# Reshaping a minibinder against peptidoglycan-binding LysM

The target is the peptidoglycan-binding LysM protein from Cellvibrionaceae.

Target sequence: MLEFSIKPRLCVLSAGEEVCRDTLEVRWSADRARSLCLYRADDDQPLRCWEQATKGSFNFELSARATTRFQLREQGAGEPLGQQDFRVVHEERKYRHPRRNPWSFF

Starting binder: DEGFPRYLIERIQRLEEEGEEEEFWRVARWFLRERRRLIRRYKQEEEFDEIIELFIEYADYFQQ

This is the structural model for those sequences.
Amino acid sequence: MLEFSIKPRLCVLSAGEEVCRDTLEVRWSADRARSLCLYRADDDQPLRCWEQATKGSFNFELSARATTRFQLREQGAGEPLGQQDFRVVHEERKYRHPRRNPWSFF
Amino acid sequence: DEGFPRYLIERIQRLEEEGEEEEFWRVARWFLRERRRLIRRYKQEEEFDEIIELFIEYADYFQQ
């Protein structure tokens, strides 16, 4: 069993804001010793690695424009052991009404 | 007796029930900005983490 958390894991951007900046606290624990690294899912360079550990924590600063997926990957494994998203919500994601044709103004 | 984090949870639940989306996002932004200060002052980190999970769940309801 592996537990994996990111705190916080939500950012809400208002109109005119484009970038979330926050300090994330990552924690994980496992039922046996593991050698694993923390990755962004879209980046092949690890953020932090642990060797033969049963738990770990890591704080780092994130700048994100969109939801960012993080994974714990064991060396040599094909599938990640855990996955968590830092969710970015853009408050003004609703569709704006298209202009009406002139006849709709009557 | 109820504490401040419980009060926030109940307010957030009411905002979703009433469909008050604009106010929901204002409360979410305020809370995320103030989270570390609130945890330090009230020392109830687990309850404040529950609030984050509630915001995530309700965000999905508003953004269908």
């Amino acid at each position: 069993m592996l537990e994996f958390s990111i705190k916080p894991r939500l950012c809400v951007l208002s109109a005119g804001e484009e970038v979330c900046r926050d300090t994330l606290e990552v924690r994980w624990s496992a039922d046996r010793a593991r050698s694993l690294c923390l990755y962004r899912a879209d980046d092949d360079q690890p953020l932090r690695c642990w060797e033969q550990a049963t738990k770990g924590s890591f704080n780092f600063e994130l700048s994100a424009r969109a939801t960012t997926r993080f994974q714990l990957r064991e060396q040599g494994a094909g599938e990640p052991l855990g996955q968590q998203d830092f969710r970015v919500v853009h408050e003004e994601r609703k569709y704006r009404h298209p202009r009406r044709n002139p006849w709709s103004f009557f | 007796d109820e504490g401040f984090p419980r009060y926030l949870i109940e307010r957030i639940q009411r905002l979703e029930e009433e469909g008050e989306e604009e106010e929901f996002w204002r409360v979410a932004r305020w809370f995320l900005r103030e989270r570390r200060r609130l945890i330090r002052r009230y020392k109830q980190e687990e309850e404040f983490d529950e609030i984050i999970e509630l915001f995530i769940e309700y965000a999905d309801y508003f953004q269908q």

All structures and changes in binding described here are computed predictions, not measurements.

## The helices facing target L10 and V12

The first variant makes the replacements I56F and D60I in binder helix 3, and it ranks worse than the start. Binder I56 originally lies against target R9 and L10, while D60 forms a salt bridge with target R87. The variant cannot be placed reliably on the target. A bulky ring and a lost charge pair are both plausible causes, and the start remains the working design.

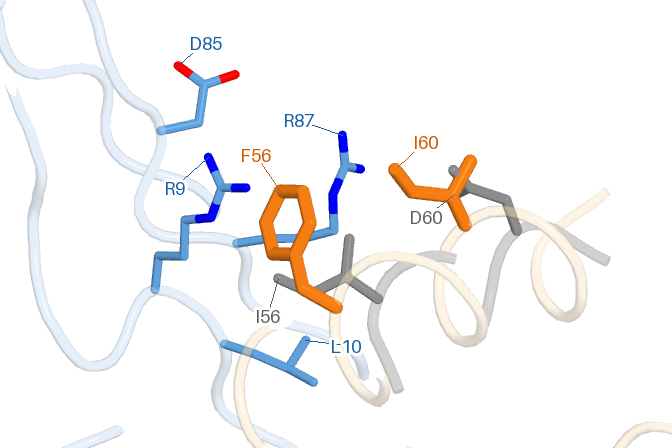
I56F and D60I near target R9, L10 and R87, with old side chains in gray, new ones in orange and target residues in blue. The close-ups each come from a single predicted structure, whose polar contacts are dashed; the text counts only contacts that most of the models share.

With E22D and A28M in helix 2, predicted binding is weaker. Binder E22 only grazes target E91, and the shorter aspartate makes no lasting contact. Methionine at 28 presses on target V12, which alanine scarcely reaches, but the binder shifts: its R29 leaves V12, and its I56 trades target R9 for R87. The added bulk may displace contacts that already fit.

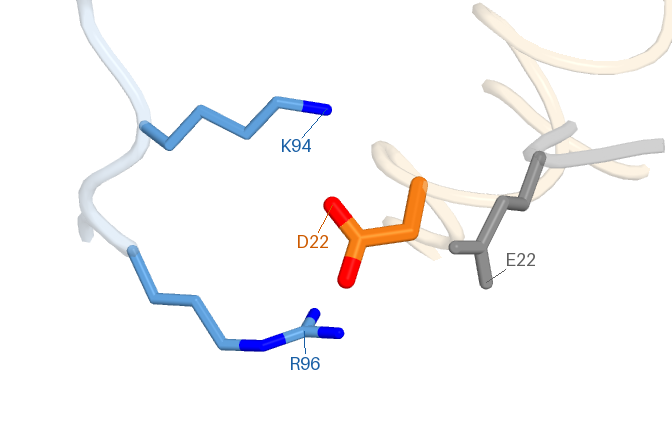
Binder E22D, shown with target K94 and R96.

R29W in helix 2, paired with Q63N in helix 3, ranks far worse. Binder R29 lies across target V12 and S14 and pairs its charge with target E91, while binder Q63 hydrogen-bonds to target R87. No dependable binding mode emerges for the variant. Tryptophan cannot make the salt bridge, which is a likely cost, although shortening residue 63 could contribute.

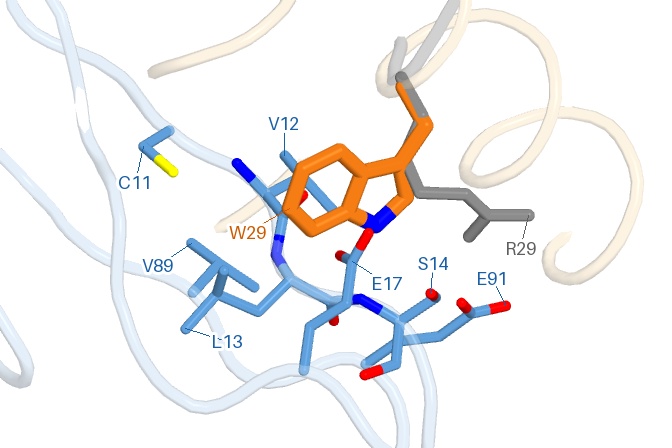
R29W, with the variant overlaid on the earlier pose, near target V12, S14 and E91.

E22M and L32T, both in helix 2, raise predicted affinity and enter the working design. Binder L32 spans target L10, C11 and V12, whereas the smaller threonine keeps only L10. Binder M22 brushes target E91 and H97, and binder R33 gains a salt bridge to target E17. Less bulk at 32 may let the helix settle so that this bridge forms, but neither replacement is tested alone.

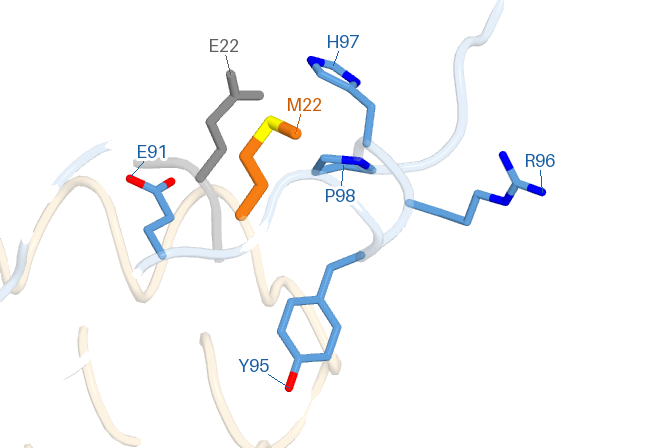
Binder E22M beside target E91, Y95 and H97.

## The charged border and the adjoining hydrophobic patch

Combining R36Y in helix 2 with I56F in helix 3 makes predicted binding much weaker. Binder R36 normally pairs with target D22 and hydrogen-bonds to the backbone of target T23, an arrangement a neutral tyrosine could hardly reproduce. As in the earlier variant containing I56F, the binder's placement is uncertain, so crowding near target R9 and L10 is also a suspect.

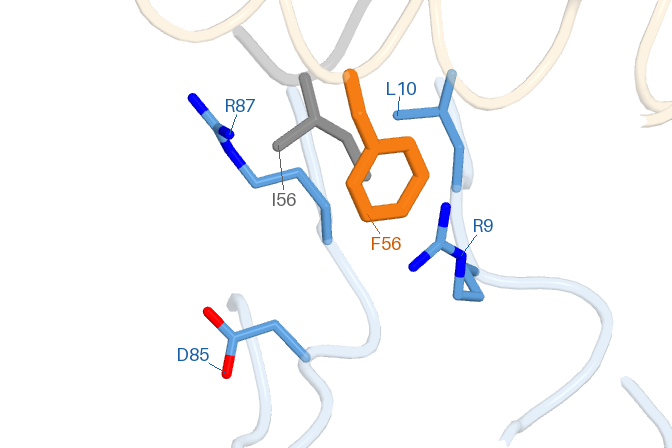
Binder I56F with target R9, L10 and R87.

The variant with E20R in a loop and E45P in helix 3 is inferior by the score. Binder residue 20 loses a glancing contact with target R99, residue 45 loses its salt bridge to target K7, and the binder moves. Proline also lacks the amide hydrogen used in helical hydrogen bonds, so the penalty could involve the backbone as well as the charge.

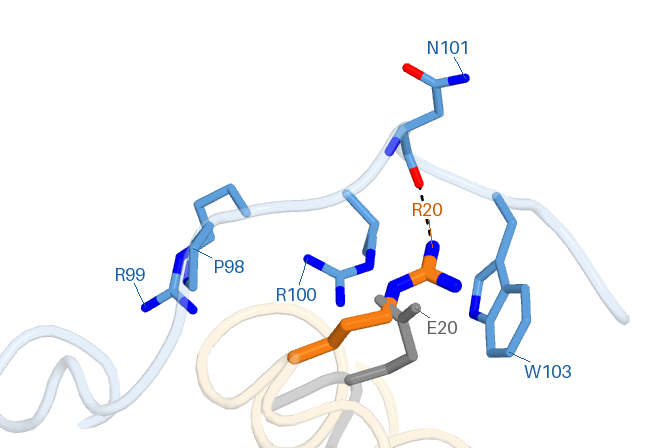
Binder E20R near target R99, R100 and W103.

When R29Q in helix 2 accompanies E53R in helix 3, predicted affinity falls sharply. Glutamine removes the charge that pairs with target E91, and arginine at 53 puts a positive group where glutamate formed a salt bridge with target R9. The modelled complex is too uncertain to read, but spoiled charge complementarity on both helices is a reasonable explanation.

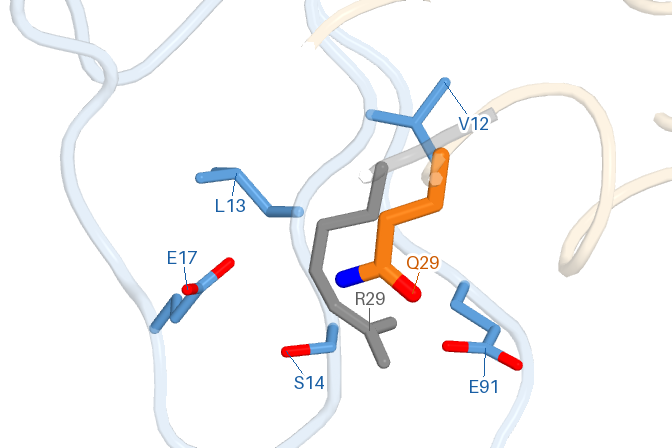
Binder R29Q alongside target V12, S14 and E91.

T32F in helix 2 and I56L in helix 3 together rank far worse. Both outgoing side chains rest on target L10, and the variant finds no convincing docking arrangement. Phenylalanine may be too large for position 32. Leucine matches isoleucine in volume but branches farther from the backbone, which could also matter in a snug site.

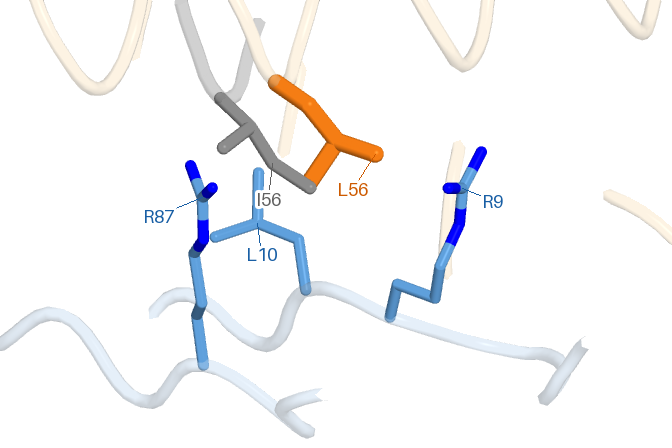
Binder I56L next to target R9, L10 and R87.

## Around target V89 and across to D22

With Q13E in helix 1 and A59I in helix 3, predicted binding is stronger, and both replacements are kept. Binder residue 13 has no persistent target contact in either form. Alanine at 59 only skims target R87, whereas isoleucine reaches target L10 and V89. The binder shifts, and its R35 no longer sits near the similarly charged target K7. Filling hydrophobic space at 59 is the likelier explanation, though Q13E cannot be excluded.

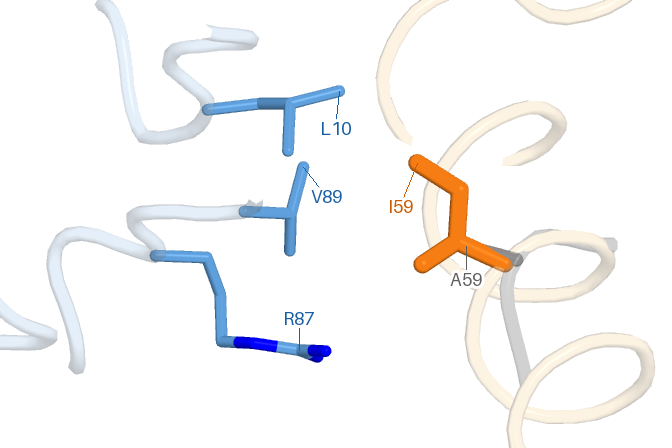
A59I, with the old binder overlaid on the new pose, among target L10, R87 and V89.

R36D, alone in helix 2, ranks worse. Aspartate keeps neither the salt bridge to target D22 nor the hydrogen bond to the T23 backbone, and it brings negative charge toward an acidic partner. A new hydrogen bond from binder Y61 to the backbone of target R100 does not compensate. Position 36 appears to need arginine's reach and positive charge.

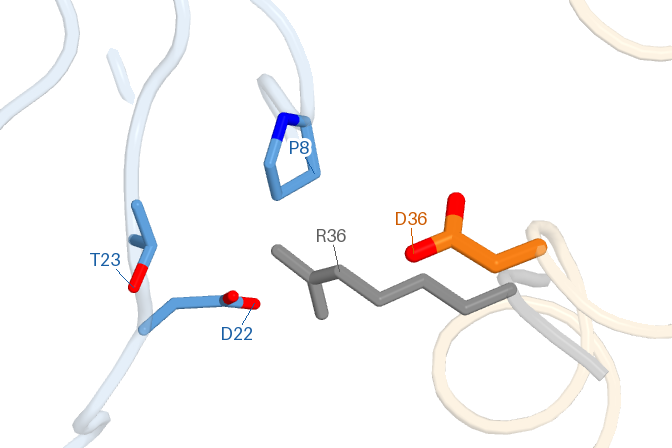
Binder R36D with target P8, D22 and T23.

R26G in helix 2 plus I59V in helix 3 lowers predicted affinity greatly. Valine still meets target V89 but loses target L10, and binder R35 comes up against target K7. Binder R26 has no stable target contact to lose, though glycine may destabilize its helix. Either the shorter branch at 59 or a looser backbone could account for the drop.

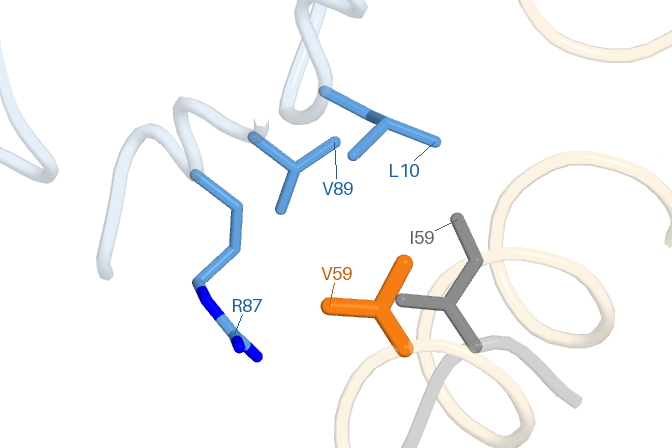
Binder I59V near target L10, R87 and V89.

## The edge near target E91

The single replacement W25F in helix 2 is superior by the score and joins the working design. Tryptophan contacts target V12, V89 and E91, while phenylalanine here retains only E91. Like charges also draw together, binder E21 with target E92 and binder R35 with target K7. The gain belongs to this replacement, but the contacts do not explain it.

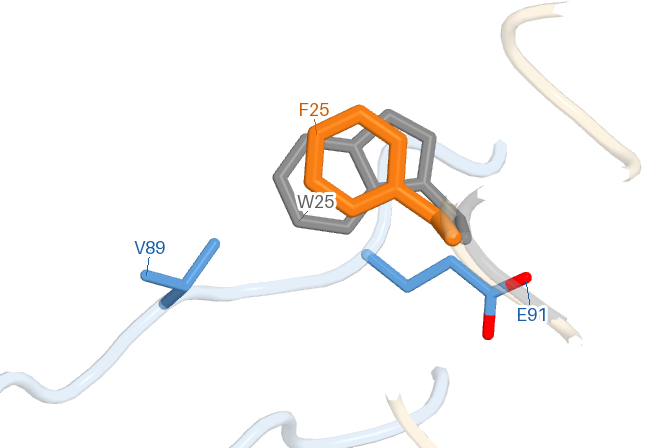
W25F, with the old binder superimposed on the new pose, beside target V89 and E91.

E21L, R26L and T32R, all in helix 2, give much weaker predicted binding. Removing binder E21 should relieve repulsion from target E92, and binder R26 only grazes target E91, yet the variant has no trustworthy placement. Suspicion falls on T32R, which puts a long, charged side chain where threonine meets target L10. That would agree with the T32F variant, although neither isolates position 32.

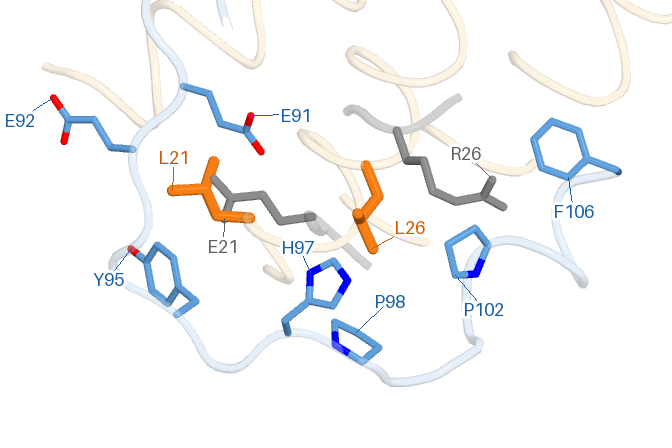
Binder R26L and E21L with target E91, E92 and H97.

Pairing E21Q with F25R in helix 2 yields a variant that ranks worse. Glutamine exchanges the repulsion from target E92 for packing and a hydrogen bond with target H97. Arginine at 25 still lies on target E91 and hydrogen-bonds to the backbone of target H90, but it approaches the positive target R93. That repulsion, or loss of the aromatic ring, may outweigh the new bonds.

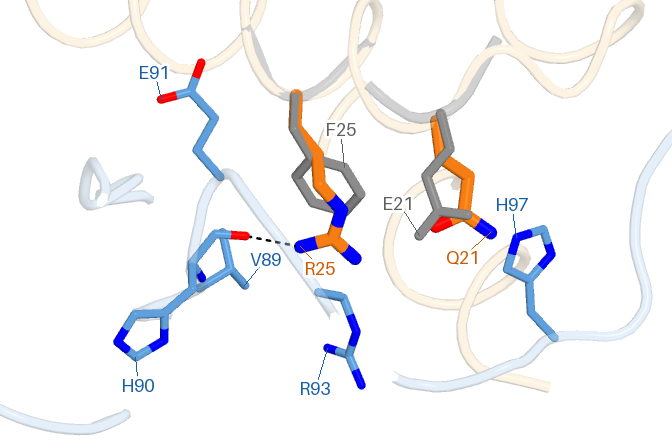
F25R and E21Q, with the old binder overlaid on the new pose, near target H90, E91, R93 and H97.

## The central face and the binder's periphery

With P5A in helix 1, M22R in helix 2 and F55L in helix 3, predicted affinity rises, and all three are carried forward. Binder residue 5 stays out of steady contact, residue 22 still brushes target E91, and leucine at 55 sits on target L10 as phenylalanine did. Binder E45 is no longer close to the like charge of target E25. That relief, or alanine's better helix propensity, may help, but the contacts single out no cause.

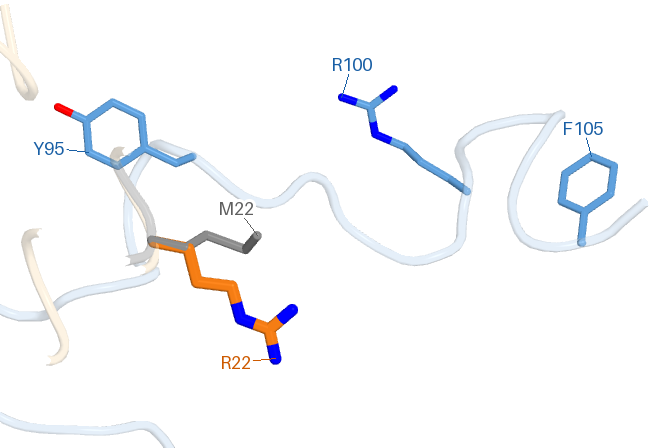
Binder M22R shown with target Y95, R100 and F105.

R29T in helix 2 and D60W in helix 3 weaken predicted binding. Threonine hardly reaches target V12 and S14 and gives up the bridge to E91, while tryptophan loses the bridge to target R87 and finds no steady partner. Binder R33 also loses its hydrogen bond to the backbone of target V12. These polar losses probably explain the decline.

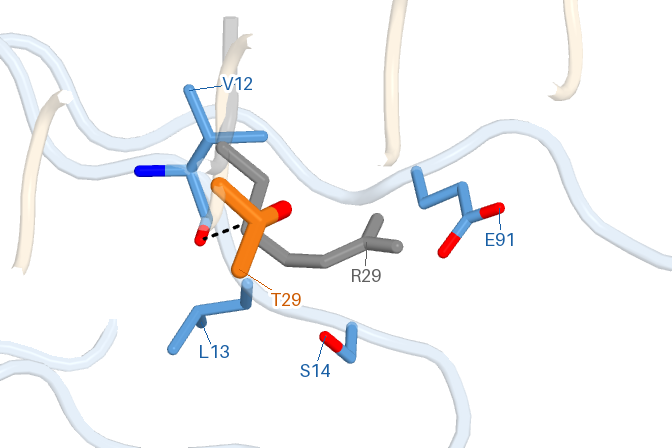
Binder R29T beside target V12, S14 and E91.

E2P, in the binder's N-terminal loop, ranks about the same, so the working design keeps E2. Neither glutamate nor proline holds a contact with the target, which fits the lack of effect.

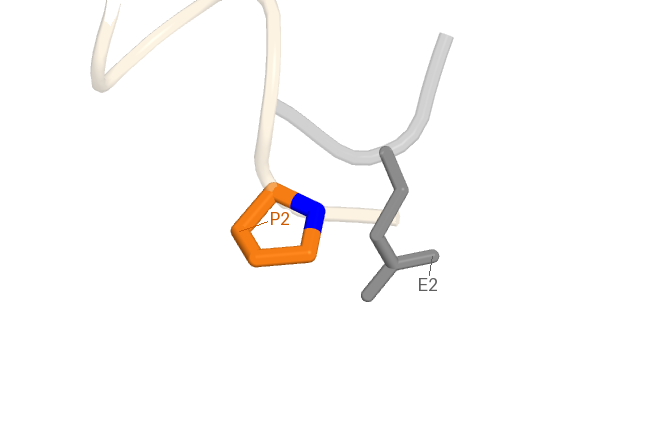
Binder E2P, with no target residue near enough to draw.

## What the target wants from a binder

The best design ranks far better than the start and has a confidently predicted interface. It carries P5A, Q13E, E22R (by way of methionine), W25F, L32T, F55L and A59I.

Final binder: DEGFARYLIERIERLEEEGEEREFFRVARWFTRERRRLIRRYKQEEEFDEIIELLIEYIDYFQQ

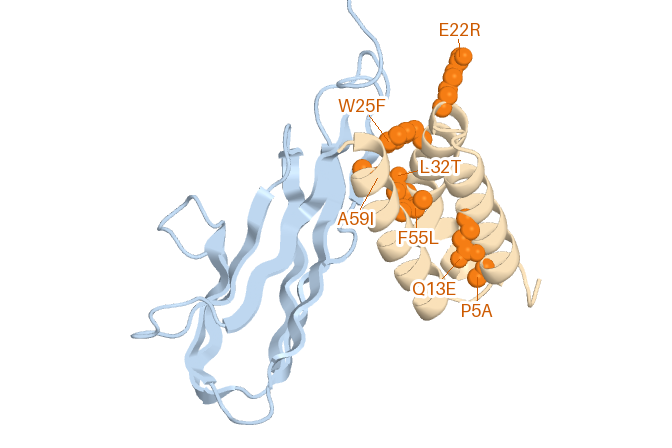
The final complex, with the target in pale blue, the binder in pale orange and side chains that differ from the start as orange spheres.

The predictions favor closely fitted packing over the target's strands. Binder T32, L55, I56 and I59 gather around target L10, while I59 and F25 cover target V89. The better designs have a small side chain at 32, isoleucine at 56 and 59, and a hydrophobic residue at 55, although these preferences come from combined replacements. Phenylalanine over tryptophan at 25 is supported directly.

Around this center, the predictions favor complementary charges. On binder helix 2, R29, R33 and R36 pair with target E91, E17 and D22, respectively. On helix 3, E45 and D49 meet target K7, E53 meets target R9, and D60 meets target R87.

The predictions argue against removing or reversing the charges at binder positions 29, 36, 45, 53 and 60, with the cleanest evidence at 36. Added bulk at 28, 32 or 56, arginine at 25, valine at 59, and glycine or proline introduced into the contacting helices also appear only in variants that rank worse, so they are best avoided.